Substitutions in a nanobody designed against an XcyI family restriction endonuclease

The starting design is a nanobody that sits against a helix and neighboring loops of an XcyI family restriction endonuclease from Enterobacterales, mainly using CDR2. All structures here are computed, and every effect comes from a prediction model's assessment of the interface, with nothing measured.

Target: MRESAIEVNSATGRPFLIEFAPDPDIIIREEMEHQHYRNVVAIEVKSGTDVSNIHNRIGEAEKSHQKARQRGFTECWTVVNVGRLDMVKARSESPSTDRFYSLAALSLRAGDEYDDFRRRVLSLTAIPSAPLTKT

Starting nanobody: EVQLVESGGGLVQAGESLRLSCAASGSTSGINYRGWYRQPPGKQREGVAAILSDGSTYYAESVKGRFAISKANAKNTVYLQMNSLRPEDTAVYYCKVIRGSTSYWGQGTQVTVSS

Modelled complex:
């Protein structure tokens, strides 16, 4: 497994790190003084398209989110790659998920769901309305 | 490896319709996302519509109700039906597919809508 990270500067001058790792899949953290970090968002991405398996994968995300909460992450998000998700069931399987997003909506980078995702990232990181830097 | 070829662009008058096609070839099994994007003159590329393997569709607000995305799985082809075209729909239209974790783009097809 290879880690990769994107560093983005906030309006306050503190860098934010967006890190790609196997558990959780994506994290956003703020770098504080002396390599101390504030954990902000933990994101689990369930990229499988099999609707019959999605609820098992949401249960896996719940376990990861519980660990992320213990590590001090304040927001836990689950990204799914199916279009027809039973939200009542999904919520019951992962009460630790603050937000569900569809991978297709995020990939399109348009529409209400993407706009909500973008707004929340910017709000939680205090980044001006500039594009995020990629690795 | 996936190759994408868009077709169906052209010059039309406002209010008219066009249908774009994007044919995929190569290693096409496992494609889970098919989308259309556009780049208006002097602007950044923006999303237009997407369709998933299960038939679910997503649209940019500016095209909702006027554009329809569809697919023909047997032909590995995704379509964009563009109705009630407006001059602001003028752009190069790009097809994108995602297979596994890899994105593939077509070369683009020009759509010009005159008033």
């Amino acid at each position: 497994m290879r880690e990769s990270a994107i560093e983005v500067n906030s309006a306050t001058g503190r860098p934010f790190l967006i890190e790609f790792a196997p558990d959780p899949d994506i994290i956003i953290r703020e770098e504080m003084e002396h390599q101390h970090y504030r954990n902000v968002v933990a994101i689990e991405v369930k990229s499988g398209t099999d609707v019959s398996n999605i609820h098992n994968r949401i249960g896996e995300a719940e376990k990861s989110h519980q660990k992320a909460r213990q590590r001090g992450f304040t927001e836990c998000w689950t990204v799914v790659n199916v279009g027809r998700l039973d939200m009542v069931k999904a919520r019951s399987e992962s009460p630790s998920t603050d937000r569900f997003y569809s991978l297709a909506a995020l990939s399109l980078r348009a529409g209400d769901e993407y706009d909500d995702f973008r707004r929340r990232v910017l709000s939680l990181t205090a980044i001006p309305s500039a594009p995020l830097t990629k690795t | 490896e996936v190759q994408l070829v868009e077709s169906g662009g052209g010059l039309v008058q406002a209010g008219e319709s066009l249908r774009l096609s994007c044919a995929a070839s190569g290693s096409t099994s496992g494609i889970n996302y098919r989308g259309w994007y556009r780049q208006p003159p002097g602007k950044q590329r923006e999303g237009v519509a997407a369709i998933l393997s299960d038939g679910s569709t997503y649209y940019a607000e500016s095209v909702k109700g006027r554009f329809a995305i569809s697919k023909a799985n047997a032909k590995n082809t995704v379509y964009l039906q563009m109705n009630s075209l407006r001059p602001e729909d003028t752009a190069v239209y790009y097809c994108k597919v995602i297979r596994g974790s890899t994105s593939y783009w077509g070369q683009g097809t020009q759509v010009t809508v005159s008033s």

Numbering is sequential along each chain, without an antibody scheme. Binder Y33, Y37, A50, L52 and Y58 cover the target's helical patch of A104, A105, S107 and L108. Binder D54 and S56 meet the target loop around G83, and binder N32 rests on target T49. Each mutant is compared with the reference, meaning the best design so far.

D54N is predicted to be strongly deleterious. Binder D54 hydrogen bonds to the backbone of target G83 and, through its own backbone, to R84, whereas the mutant cannot be placed reliably. Asparagine is nearly the same size, so charge or hydrogen bonding pattern probably matters.

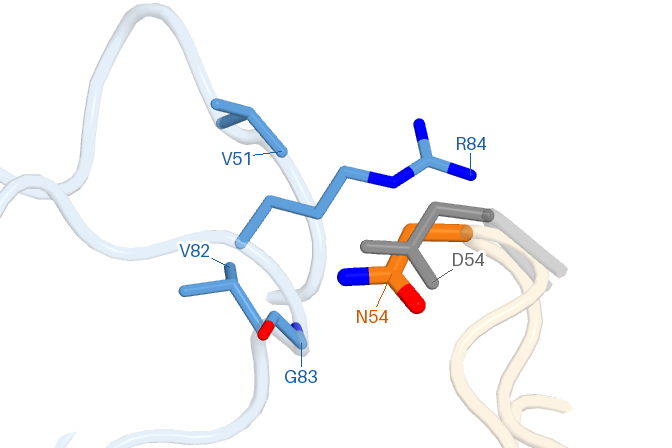
D54N overlaid on the reference pose, with the old side chain gray, the new one orange, and target V51, V82, G83 and R84 blue. Only one of the repeated predictions is pictured each time, with dashes for its possible hydrogen bonds; some don't hold up in repeat predictions, and the text doesn't count them.

With D54S, predicted binding is greatly reduced. No dependable binding mode emerges, and the short, neutral serine may be unable to reproduce aspartate's bond to target G83.

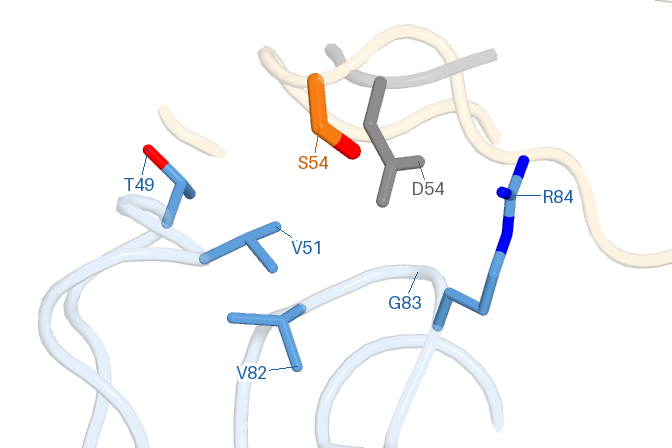
D54S beside target V51, G83 and R84.

A50D is heavily disfavored by the calculation. Binder A50 lies against target L108, and the mutant's placement is uncertain. Burying a carboxylate beside a leucine would plausibly be costly.

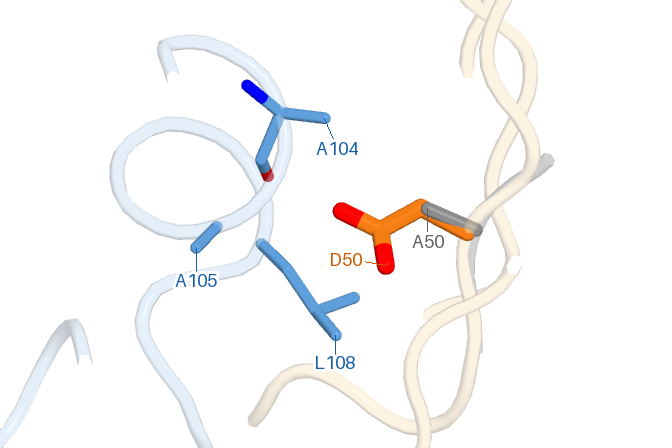
A50D overlaid on the reference pose near target A104, A105 and L108.

Y33H, L52F and Y58F together are computed to be very unfavorable. All three original residues touch target A104, and binder Y33 also hydrogen bonds to the backbone of target L108. Reshaping this cluster may spoil its fit, but with no trustworthy pose and simultaneous changes, no single substitution can be blamed.

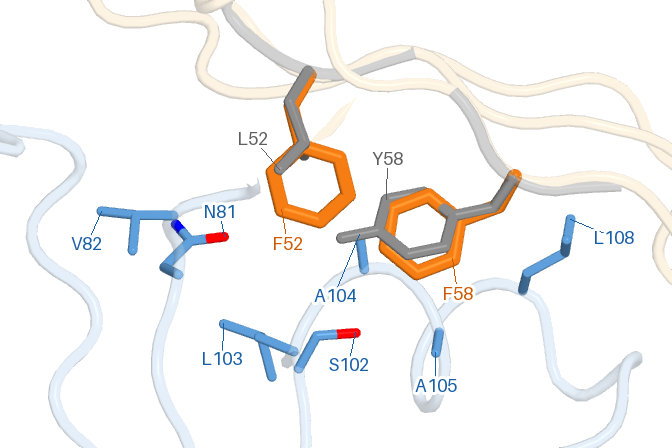
Y58F and L52F overlaid on the reference pose near target V82, S102, A104 and A105.

S53N is predicted to be beneficial and is carried forward in the new reference. Neither serine nor asparagine touches the target consistently here, so the contacts do not explain the gain.

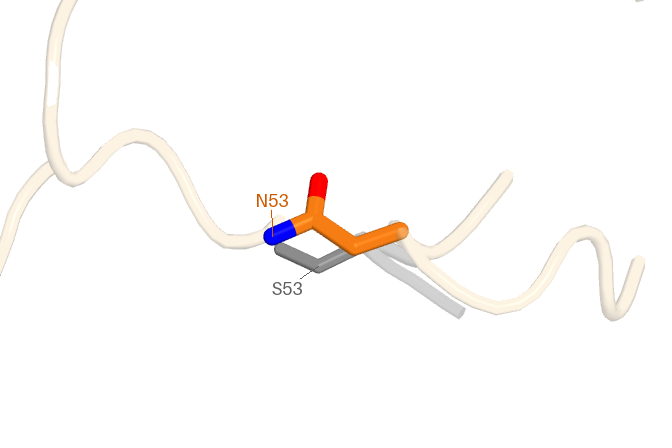
S53N, with no target residue near enough to draw.

With Y33F, L52H and Y58M, predicted binding is improved, and this mutant becomes the reference. Binder F33 keeps the ring against target A104 and S107 but gives up the hydrogen bond to L108. Where binder L52 touched target A104, H52 lies against V82 and G83 and hydrogen bonds to S102. Binder M58 retains target A104 and A105 while trading S102 for L108.

Elsewhere, the backbone of binder N32 gains a hydrogen bond to target N81, and binder N53 now touches and bonds to target T49. A polar ring by the loop and a flexible hydrophobe on the helix seem well matched, although the credit belongs to the set.

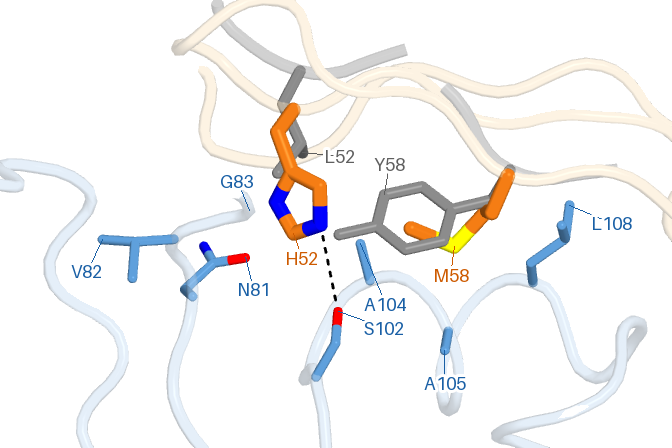
Y58M and L52H with target V82, G83, S102, A104, A105 and L108.

The combination of N32A, A50S and M58F is predicted to be strongly deleterious. Binder A32 only grazes target T49 and N81, binder S50 adds a hydrogen bond to the target A104 backbone, and binder F58 exchanges target L108 for S102. Binder H52 shifts its bonding from target S102 to N81, and binder N53 loses its bond to T49. The new bonds apparently cannot compensate for disturbing the existing arrangement.

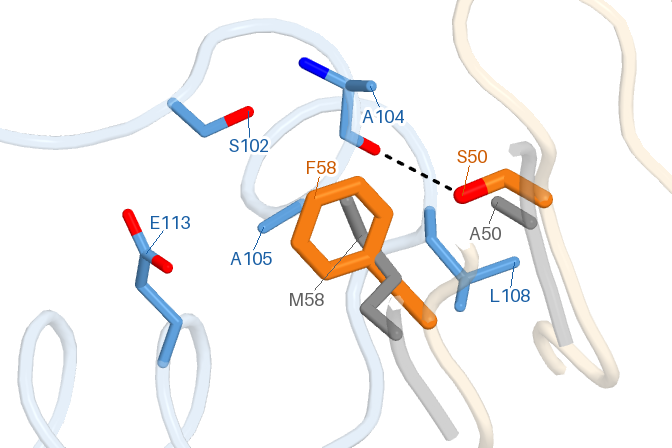
M58F and A50S with target S102, A104, A105 and L108.

The calculation sharply disfavors F33H, A50M and D54K together. In the reference, binder F33 and A50 cover the helix, while D54 nestles against target V51 and G83 and bonds to the backbone of both G83 and R84. The mutant has no reliable placement. A more polar ring, added bulk and a reversed charge could each contribute.

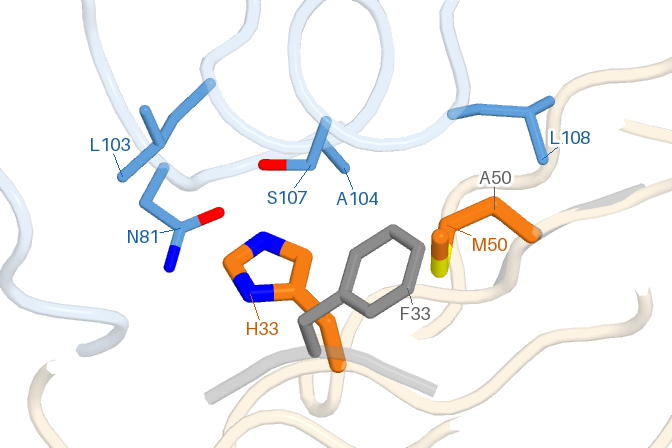
F33H and A50M overlaid on the reference pose near target A104, S107 and L108.

D54N, now made in the current reference, is again computed to be very unfavorable. The defined contacts with target V51, G83 and R84 give way to an uncertain pose. A likely reason is that both aspartate oxygens can accept hydrogen bonds from backbone NH groups, whereas asparagine replaces one with a donor and loses the charge.

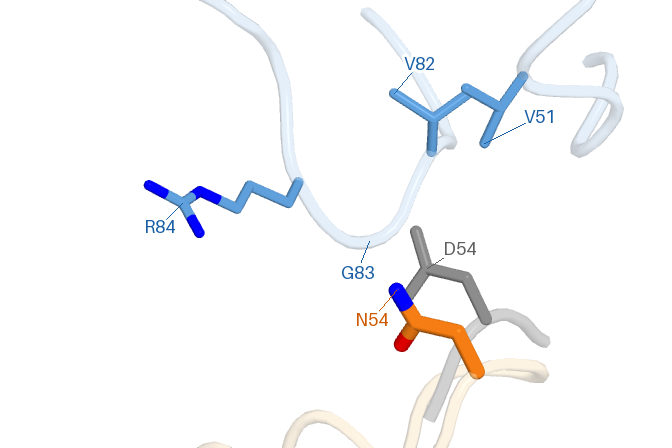
D54N beside target V51, V82, G83 and R84.

For N53D, D54G and S56I together, predicted binding is severely reduced. The original residues hold target T49 and the G83 loop, and the mutant cannot be positioned with confidence. Losing D54 would fit the earlier results, but a new charge near T49 or a branched side chain against G83 may also hurt.

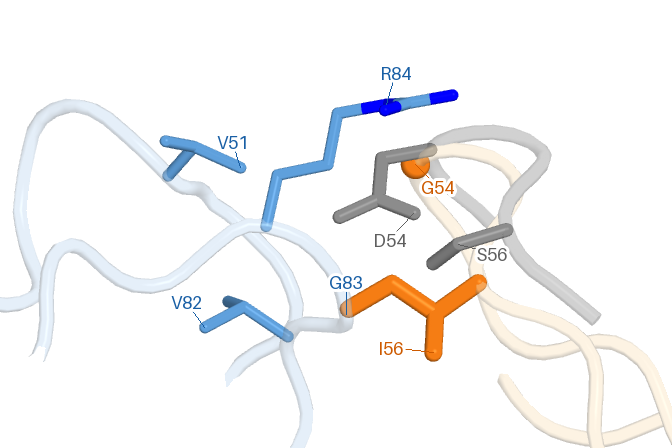
D54G and S56I overlaid on the reference pose near target V51, G83 and R84.

I98R, in CDR3, is predicted to be highly deleterious. Binder I98 only brushes target S107, and the mutant yields no dependable pose. So light a contact does not explain so large an effect.

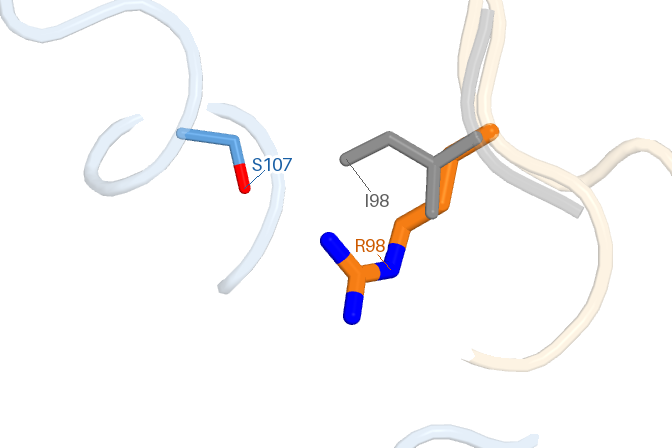
I98R overlaid on the reference pose near target S107.

D54V is strongly disfavored by the calculation. Valine still touches target G83 but loses V51 and the hydrogen bonds to the G83 and R84 backbone. Binder H52 switches from target S102 to the backbone of N81 and G83, and binder N53 leaves T49. This suggests that aspartate also helps position its CDR2 neighbors.

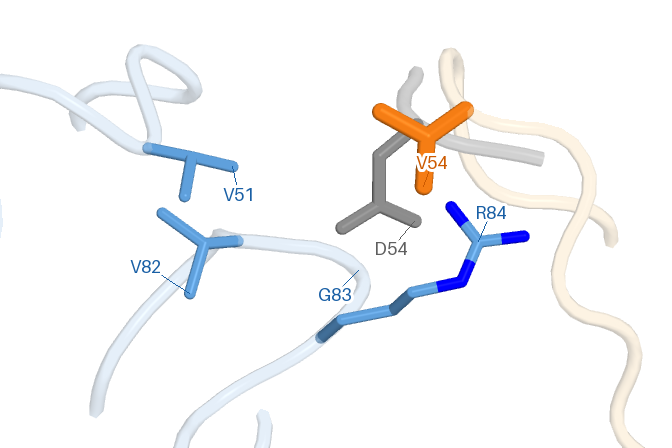
D54V beside target V51, V82, G83 and R84.

F33N is computed to be very unfavorable. The phenyl ring lies across target A104 and S107, and with asparagine the binding mode becomes uncertain. A small polar amide probably cannot replace that broad packing surface.

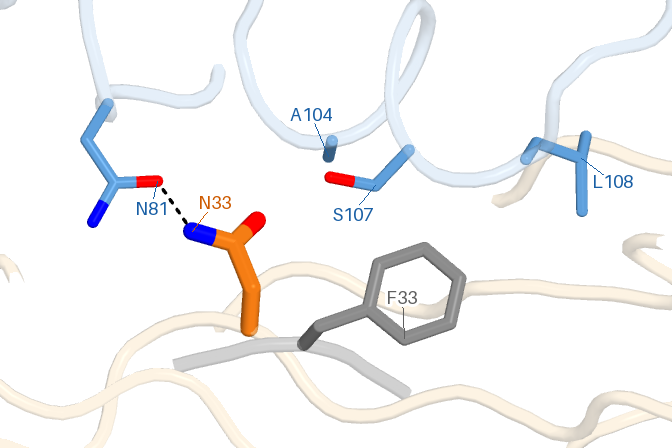
F33N with target N81, A104, S107 and L108.

F33Y is predicted to be neutral, so the reference keeps F33. Tyrosine preserves the packing against target A104 and S107 and restores the hydrogen bond to the L108 backbone. The ring appears to do the work, perhaps because the hydroxyl's bond only repays the cost of removing it from water.

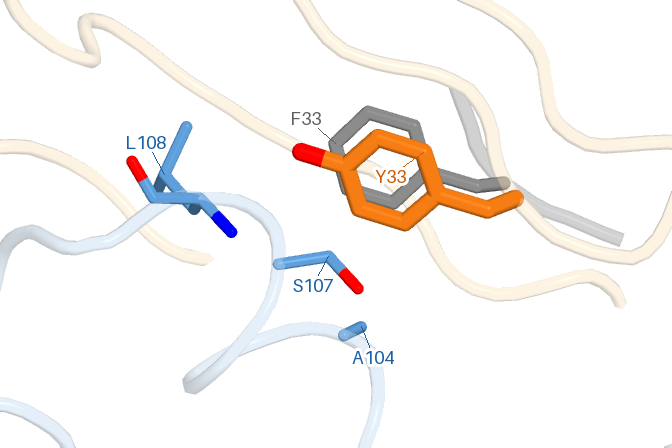
F33Y with target A104, S107 and L108.

S56A is favored by the calculation and joins the reference. Alanine rests on target G83 just as serine does, and binder H52 gains a hydrogen bond to the G83 backbone. Dropping a hydroxyl that makes no bond to the target may let CDR2 settle more snugly.

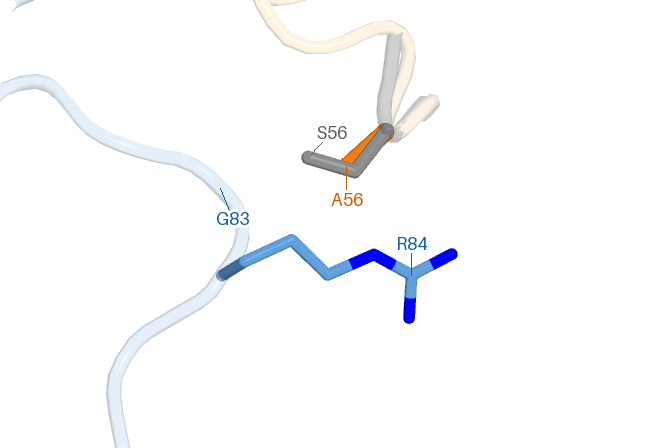
S56A beside target G83 and R84.

With N32R, predicted binding is essentially unchanged, and N32 stays. Both residues bond to target N81 through their own backbone, which probably explains why such different side chains are tolerated.

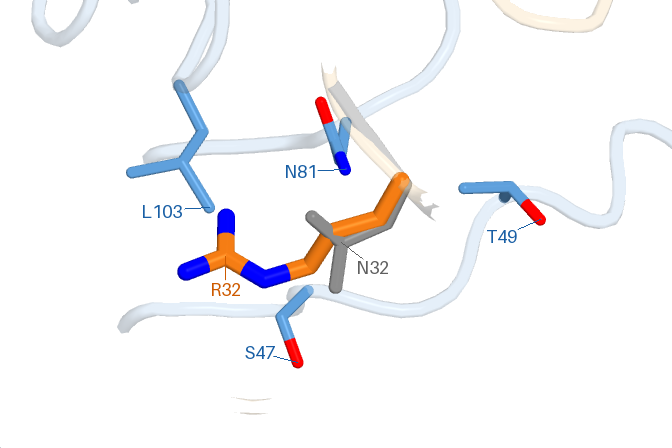
N32R with target S47, T49, N81 and L103.

The best design overall carries Y33F, L52H, S53N, S56A and Y58M. Its predicted binding is much improved over the start, though the modelled interface is only moderately confident.

Final nanobody: EVQLVESGGGLVQAGESLRLSCAASGSTSGINFRGWYRQPPGKQREGVAAIHNDGATMYAESVKGRFAISKANAKNTVYLQMNSLRPEDTAVYYCKVIRGSTSYWGQGTQVTVSS

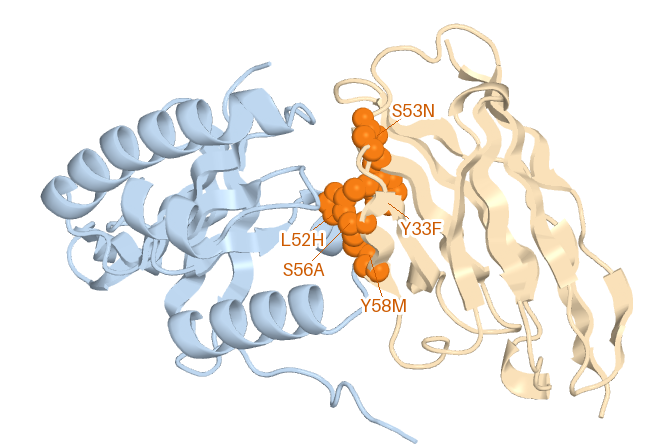
The final complex, with the target pale blue, the binder pale orange, and side chains that differ from the start as orange spheres.

At the target's G83 loop, the predictions favor aspartate at binder position 54 to bond with the backbone, and asparagine, serine and valine all do much worse. Around it they favor a small alanine at 56, asparagine at 53 facing target T49, and histidine at 52 linking target G83 and S102. On the target helix they favor phenylalanine or tyrosine at binder 33, alanine at 50 and methionine at 58, although H52 and M58 are supported only as part of a combination. Binder Y37 also contacts this helix, and binder E61 sits near the like charge of target D112, but neither is tested.

Binder position 32 accepts asparagine or arginine. The predictions argue against replacing D54, putting a small polar residue at 33, or introducing aspartate at 50 or arginine at 98.